# Substitutions in a nanobody modelled against the protease inhibitor Inh

The starting design was a 113-residue nanobody, modelled with its three binding loops (CDR1, CDR2 and CDR3) against the protease inhibitor Inh from Wenxinia saemankumensis. All structures and binding effects described here were computed, and experiments would be needed to confirm them.

Target sequence: MIVPPEPVELEAGLPFMGSWDCDGMARMTFRPDGYDQGGVVLTYAQLEEIVPGRMWGIVMTDGYVVTVEADGSDWLTWHSPQSGDTFRCRRIEEG

Starting nanobody: QVQLVESGGGLVQPGRSLRLSCAASGYTLGSKWTAWYRQAPGKQRELVASIFTDGSTLYADSVKGRFTISRDNGKNTVYLQMNSLKPEDTAVYYCNVGFGRYWGQGTQVTVSS

Structure prediction before any mutation:
Amino acid sequence: MIVPPEPVELEAGLPFMGSWDCDGMARMTFRPDGYDQGGVVLTYAQLEEIVPGRMWGIVMTDGYVVTVEADGSDWLTWHSPQSGDTFRCRRIEEG
Amino acid sequence: QVQLVESGGGLVQPGRSLRLSCAASGYTLGSKWTAWYRQAPGKQRELVASIFTDGSTLYADSVKGRFTISRDNGKNTVYLQMNSLKPEDTAVYYCNVGFGRYWGQGTQVTVSS
Repeated sequence: MIVPPEPVELEAGLPFMGSWDCDGMARMTFRPDGYDQGGVVLTYAQLEEIVPGRMWGIVMTDGYVVTVEADGSDWLTWHSPQSGDTFRCRRIEEG
Repeated sequence: QVQLVESGGGLVQPGRSLRLSCAASGYTLGSKWTAWYRQAPGKQRELVASIFTDGSTLYADSVKGRFTISRDNGKNTVYLQMNSLKPEDTAVYYCNVGFGRYWGQGTQVTVSS
């Protein structure tokens, strides 16, 4: 029997929360209830700390995976295990 | 030191079955997210199957109903049972843990008459 993942919410205080400009590419936005990648909105299935307080694996309900490294500063490293792409991203201020 | 060793690939006729294994050392699979990806020549790597912390599973549409991911924590091993194999399943199959940090060397699966 296939048991698909159910959506979860993530804590708002996680260091990678917010909006990011990744090398002039599409905007990446992490909210507690979902992930927006260039206008495509996905919901979360699982969050796992790879390196405590610094690096996470994020799996979406459709199986898409993003690895993020963040420490609460203005910088985020974004990585896709599927494509192999890695981007350095800068926090976008909302104001 | 993390090592992942895939095995079970081979050359098989269409309609046959194979079971892939990925034995981990230096990394405890436990209930952590684990996945199988595959890559055919000239194509991007694609997700085949994943298993989540709560035991739920997700499959690519092209393999649903034919492939089954499972794990045996006592052997620190994740499996991919591949039934009703088709020529389009031909690829190198990789297990992945740590969300892209650790990959096995890959095991070749070739489905051909």

Numbering runs sequentially along each chain rather than by an antibody scheme. Residues belong to the nanobody unless marked as the target's.

Trp33 of CDR1 and Phe99 of CDR3 rested on the target's strands at Val59 and Val65, while Phe52 of CDR2 lay against target Pro5, Ala45, Gln46 and Val59. Trp33 and Thr53 were hydrogen-bonded to target Glu48 and Gln46, respectively, and the later part of CDR2 met the target's N-terminal loop. Framework residues Tyr37, Leu47 and Trp103 touched target Gln82, Gly63 and Pro81, respectively.

Each variant was made from the best design so far, called the parent sequence, and replaced it only if it came out ahead.

Variant 1. Arginine in place of both Lys32 and Tyr59, with asparagine in place of both Gly98 and Phe99, was predicted to be harmful. No reliable pose emerged. In the parent, Lys32 lay against target Glu48, Tyr59 met target Ile2, and Gly98 grazed target Ile50. Phe99 covered a largely nonpolar patch including target Ile50, Gly57, Val59 and Val65. Putting a small amide there was a plausible cost, although no single substitution could be blamed.

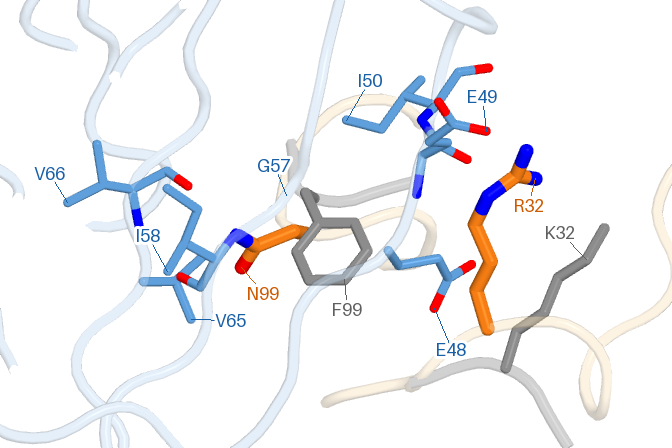
Asn99 and Arg32, overlaid on the parent's pose near target Glu48, Ile50 and Val65, with old side chains in gray, new ones in orange and target residues in blue. Here and below, any dashes link polar atoms that lie close in one sampled model; a bond that most other predictions lack is treated as absent in the text.

Variant 2. With histidine in place of Tyr27 in CDR1, the design came out behind in the prediction and could not be placed with confidence. The tyrosine had only brushed target Glu48, so its contacts did not explain the result.

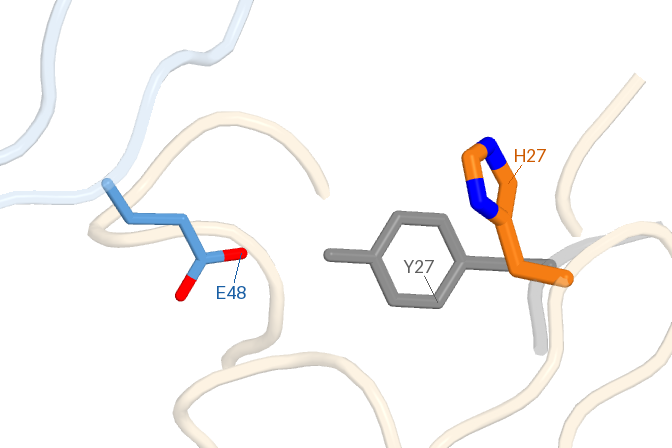
Histidine in place of Tyr27, overlaid on the parent's pose near target Glu48.

Variant 3. Arginine in place of Phe99 was predicted to be harmful, leaving the pose uncertain. Although target Glu48 offered a negative charge nearby, most of the surface under the phenyl ring was hydrocarbon. Burying a charged group against target Ile50, Val59 and Val65 would probably have cost more in lost hydration than it returned.

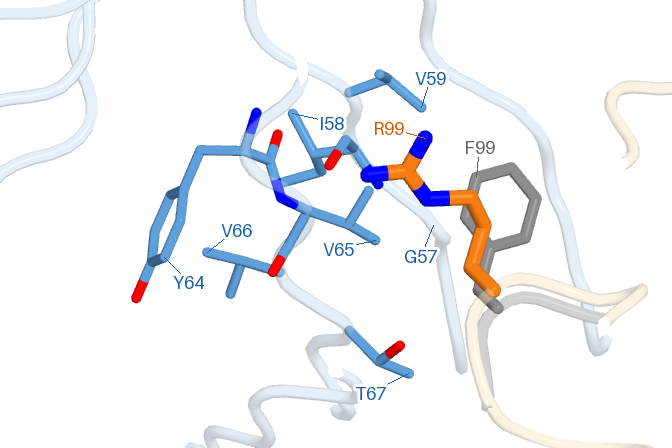
Arginine in place of Phe99, overlaid on the parent's pose near target Gly57, Val59, Val65 and Thr67.

Variant 4. Tryptophan in place of Arg101 in CDR3 came out behind in the prediction, with no dependable complex. The arginine had leaned on target Ile50. A rigid indole may have fitted less easily than that flexible chain, or the positive charge may have been useful near an acidic target.

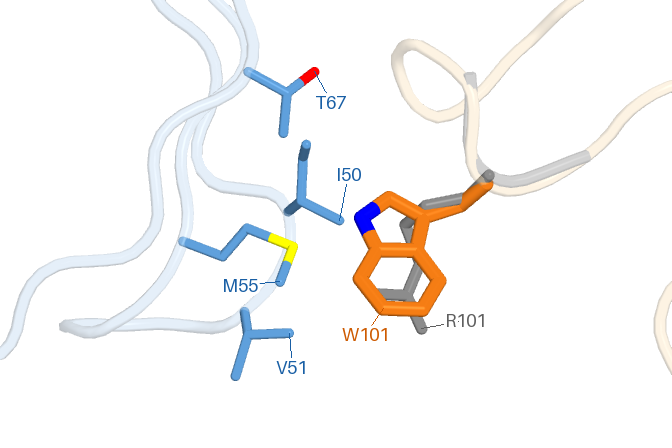
Tryptophan in place of Arg101, with target Ile50, Val51, Met55 and Thr67.

Variant 5. Asparagine in place of Trp33 was predicted to be harmful, and the model did not settle on a pose. The tryptophan had covered target Val59 and Val65 while its backbone hydrogen-bonded to target Glu48. Asparagine could in principle keep that bond, so the loss of broad nonpolar coverage was the likelier cause.

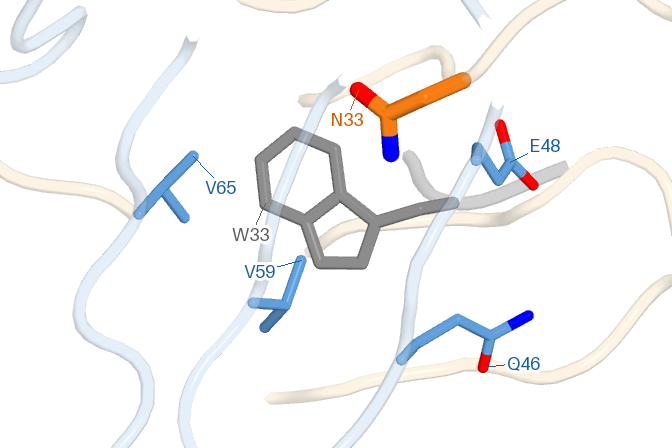
Asparagine in place of Trp33, with target Gln46, Glu48, Val59 and Val65.

Variant 6. The design with tryptophan in place of Thr57 in CDR2 fell behind in the prediction and lacked a trustworthy pose. Thr57 had formed a backbone-to-backbone hydrogen bond with target Val3. Threonine's branched side chain favors an extended backbone, and the much bulkier tryptophan may have disturbed this close pairing.

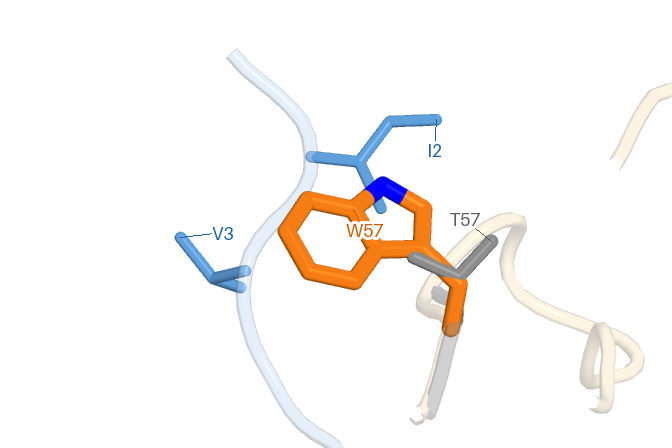
Tryptophan in place of Thr57, with target Ile2 and Val3.

Variant 7. Asparagine in place of Leu58 in CDR2 was predicted to be harmful, and the binding orientation became uncertain. The leucine had rested against target Asp62. An amide might seem a better partner for aspartate, but the result suggested that the leucine's nonpolar shape mattered more than a possible hydrogen bond.

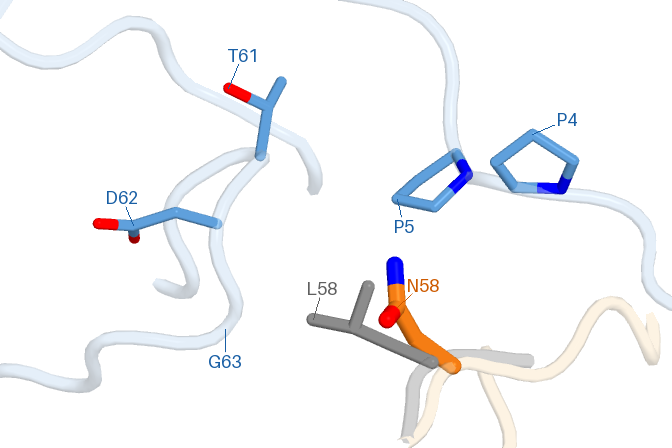
Asparagine in place of Leu58, overlaid on the parent's pose near target Pro5, Thr61 and Asp62.

Variant 8. Methionine in place of Phe52, tyrosine in place of Thr57, histidine in place of Phe99 and leucine in place of Gly100 together came out behind in the prediction. No reliable pose was found. The set removed both phenyl rings beside target Val59, enlarged the residue paired with target Val3, and added a side chain where glycine had skimmed target Pro81. These effects could not be separated.

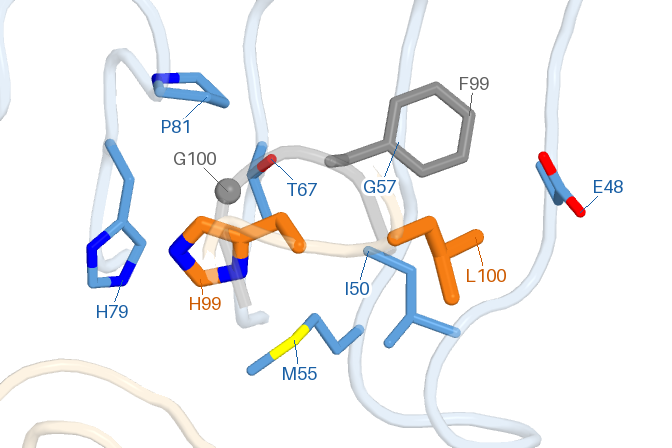
His99 and Leu100, with target Glu48, Ile50, Thr67 and Pro81.

Variant 9. Tyrosine in place of Phe52, arginine in place of Thr53, alanine in place of Ser56 and methionine in place of Phe99 together came out ahead in the prediction. Tyr52 kept the ring's contacts with target Pro5, Ala45 and Val59, gave up target Gln46, and added a hydrogen bond to the backbone of target Met60. Arg53 retained the backbone hydrogen bond to target Gln46, traded threonine's side-chain bond for packing against that residue, and hydrogen-bonded to the backbone of target Leu47. Ala56 met target Pro5, whereas serine had met target Val3. Met99 left target Ile50 but reached target Gln46 and Ile58, its flexible nonpolar chain apparently following the strand surface. Credit could not be assigned individually, and all four substitutions entered the parent sequence.

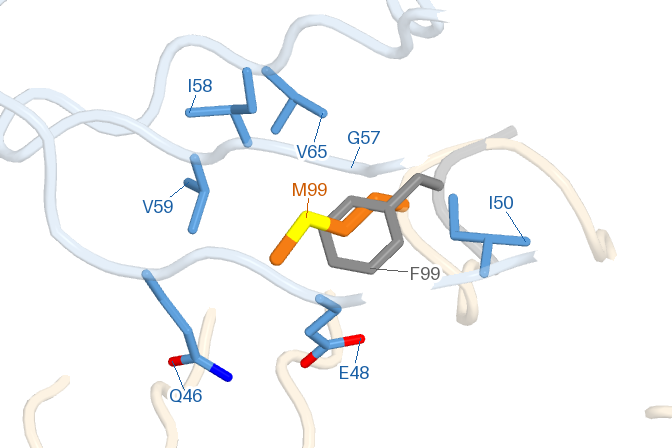
Methionine in place of Phe99, with target Gln46, Glu48, Ile58, Val59 and Val65.

Variant 10. Leucine in place of Gly100 in CDR3 was predicted to be strongly harmful, and no dependable pose remained. The glycine had made only glancing contact with target Pro81. In this parent, the loop may have been unable to accommodate the added side chain, although the contacts did not establish why.

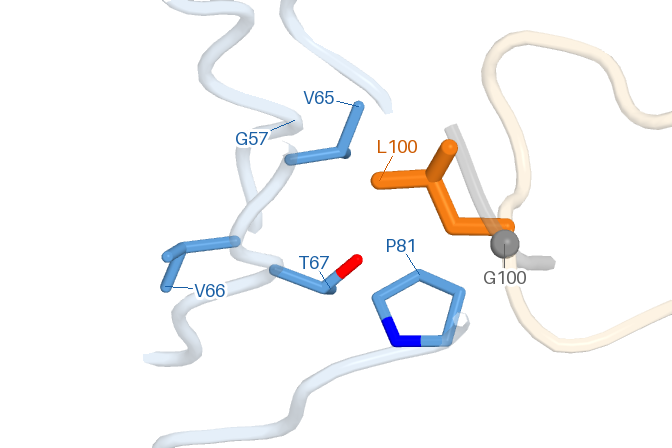
Leucine in place of Gly100, with target Val65, Thr67 and Pro81.

Variant 11. Glutamine in place of Tyr52 came out far behind in the prediction, with the pose unresolved. Glutamine can form hydrogen bonds, but it lacks the flat ring that had lain against target Pro5, Ala45 and Val59 and directed a hydroxyl toward the backbone of target Met60. Polarity alone appeared insufficient.

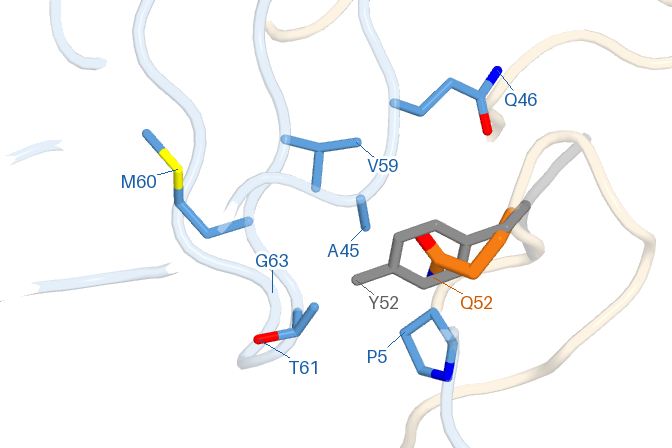
Glutamine in place of Tyr52, overlaid on the parent's pose near target Pro5, Ala45, Val59 and Met60.

Variant 12. Valine in place of Tyr52 was predicted to be very harmful, and the nanobody could not be placed reliably. Valine was nonpolar, but probably too short to span target Pro5, Ala45 and Val59, and its side chain could not hydrogen-bond to target Met60. Together with the glutamine result, this pointed to a need for an aromatic ring's size and shape.

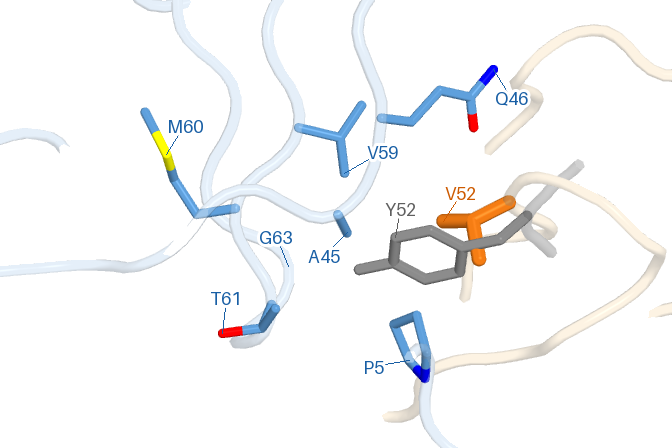
Valine in place of Tyr52, with target Pro5, Ala45, Val59 and Met60.

Variant 13. Arginine in place of Tyr27, phenylalanine in place of Leu58, proline in place of Gly100 and leucine in place of Arg101 put the design far behind in the prediction. Its pose was uncertain. Proline would have restricted CDR3 near target Pro81, while the residues against target Asp62 and Ile50 changed shape and the one near target Glu48 gained a charge. Any of these could have contributed.

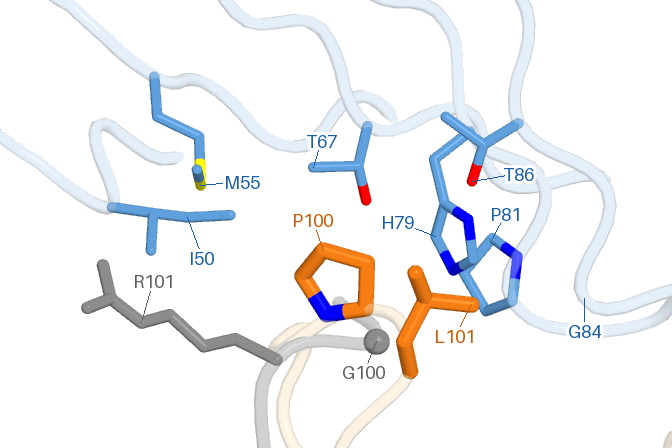
Leu101 and Pro100, overlaid on the parent's pose near target Ile50, Met55, Thr67 and Pro81.

Variant 14. Asparagine in place of Tyr27, threonine in place of Ser31, isoleucine in place of Arg53 and valine in place of Gly98 were jointly predicted to be strongly harmful. No convincing complex formed in the model. Isoleucine could not reproduce the arginine's side-chain hydrogen bond to target Leu47. The other positions had only grazed target Glu48, Gln46 and Ile50, but branched side chains at 31 and 98 might have crowded the loops. The cause was not isolated.

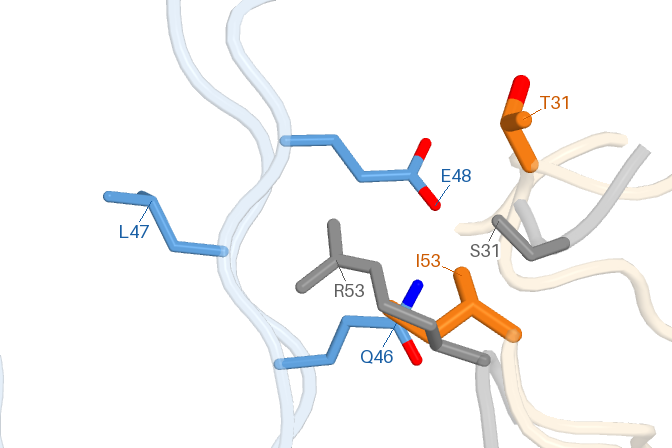
Ile53 and Thr31, overlaid on the parent's pose near target Gln46, Leu47 and Glu48.

Variant 15. Serine in place of Asn96, at the base of CDR3, was predicted to be helpful. Neither residue made steady contact with the target, and Met99 actually lost its contact with target Ile58 and its backbone hydrogen bond to target Thr67. The contacts therefore did not explain the gain, though the smaller side chain may have let the loop sit differently. Ser96 was carried into the parent sequence.

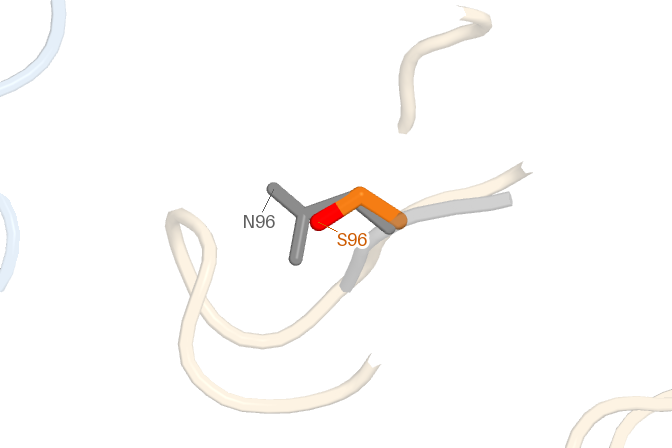
Serine in place of Asn96, with no target residue close enough to be drawn.

Variant 16. Leucine in place of Gly100, now alongside Ser96, came out ahead in the prediction. Where glycine had just reached target Pro81, leucine nestled against target Val65, Pro81 and Gln82, extending the nonpolar contact from the strands to the neighboring loop. Ser31 gained a backbone hydrogen bond to target Gln46, Tyr37 gained a hydrogen bond to target Gln82, and Met99 regained target Ile58. Framework Leu47 and Trp103 lost their contacts with target Gly63 and Pro81. This variant differed from variant 10 only at position 96, suggesting that serine there allowed CDR3 to accommodate the leucine. Leu100 joined the parent sequence.

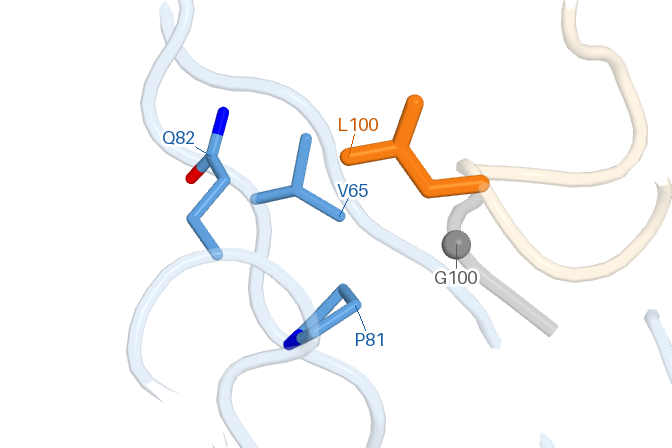
Leucine in place of Gly100, with target Val65, Pro81 and Gln82.

Variant 17. Isoleucine in place of Tyr27, aspartate in place of Ser31, arginine in place of Tyr59 and arginine in place of Leu100 were predicted to be very harmful as a set. The pose was no longer reliable. Arg100 brought a charge to the site against target Val65 and Pro81, Arg59 removed the ring beside target Ile2, and Asp31 might have been repelled by target Glu48. Their individual costs remained unknown.

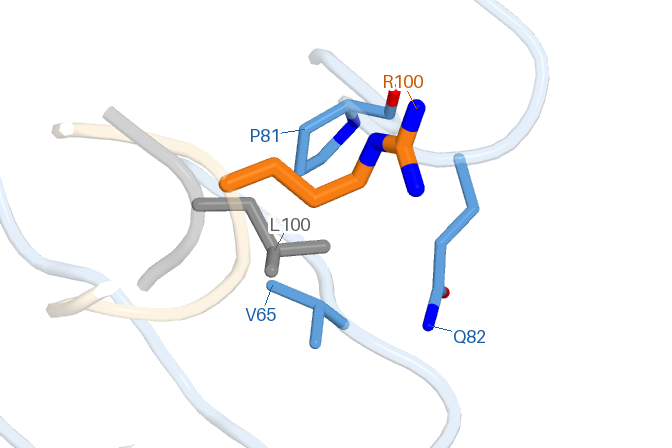
Arginine in place of Leu100, overlaid on the parent's pose near target Val65, Pro81 and Gln82.

Variant 18. With glycine in place of Tyr27, phenylalanine in place of both Tyr52 and Leu58, and alanine in place of Arg101, the design fell far behind in the prediction and had no secure pose. Phe52 lacked the hydroxyl that bonded to target Met60, Phe58 added bulk at target Asp62, and Ala101 offered little reach toward target Ile50. Because the starting design had docked with Phe52, and other substitutions accompanied it here, the hydroxyl was not shown to be essential.

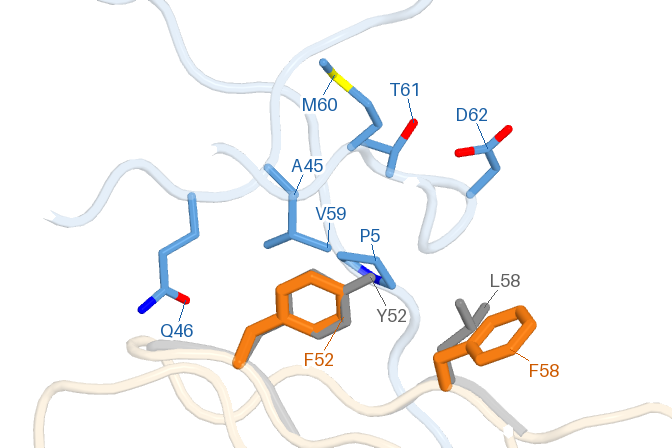
Phe52 and Phe58, overlaid on the parent's pose near target Pro5, Val59, Met60 and Asp62.

Variant 19. Arginine in place of Tyr27, phenylalanine in place of Leu58, serine in place of Gly98 and threonine in place of Leu100 together came out far behind in the prediction. The model gave no dependable placement. The shorter, more polar threonine probably covered target Val65 and Pro81 less well, and Ser98 added a side chain close to target Glu48 and Ile50. The substitutions at 27 and 58 had also appeared in another losing set, so the blame remained undivided.

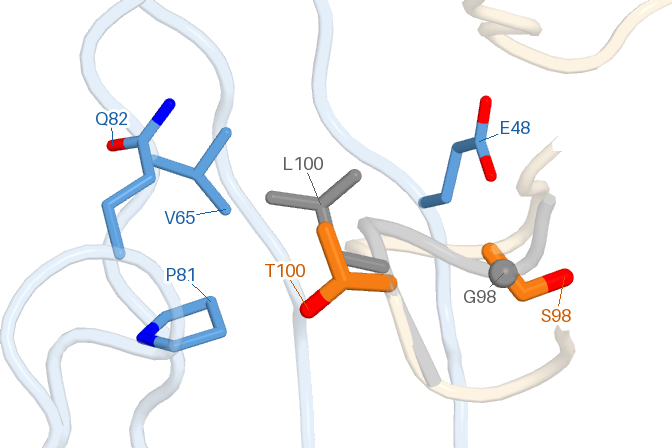
Thr100 and Ser98, overlaid on the parent's pose near target Glu48, Val65, Pro81 and Gln82.

The best design overall was variant 16, which carried Tyr52, Arg53, Ala56, Ser96, Met99 and Leu100. It came out far ahead of the starting design in the prediction, with a confidently modelled interface.

Final nanobody: QVQLVESGGGLVQPGRSLRLSCAASGYTLGSKWTAWYRQAPGKQRELVASIYRDGATLYADSVKGRFTISRDNGKNTVYLQMNSLKPEDTAVYYCSVGMLRYWGQGTQVTVSS

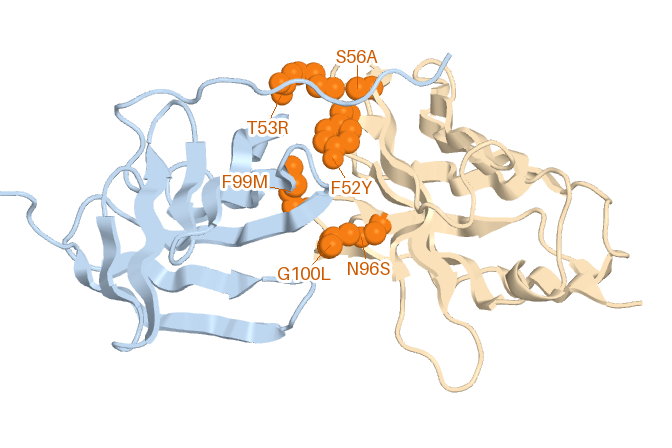
The whole final complex, with the target in pale blue, the nanobody in pale orange and the side chains that differ from the start as orange spheres.

Taken together, the predictions favored nonpolar coverage of target Val59 and Val65. This came from a large aromatic residue at 33, methionine or phenylalanine at 99, and an aromatic ring at 52, where tyrosine also reached the backbone of target Met60. Leucine at 100 extended the coverage to target Pro81 and Gln82, but was favored only with serine at 96.

Around this core, the favored design hydrogen-bonded through its backbone at Ser31 and Arg53 to target Gln46, at Trp33 to target Glu48, and at Thr57 to target Val3, while Tyr37 bonded to target Gln82. Arg53's bond to target Leu47 did not persist in the final model. A small alanine at 56 fitted against target Pro4 and Pro5, with Tyr59 beside target Ile2. The predictions also favored keeping Leu58 against target Asp62, Arg101 against target Ile50, and Tyr27 despite its marginal contact.

The changes they disfavored most clearly were a charge at 99, a small polar residue at 33 or 58, a nonaromatic residue at 52, and tryptophan at 57 or 101. Substitutions at 31, 32, 59 and 98 appeared only in losing combinations, so the evidence against each was weaker.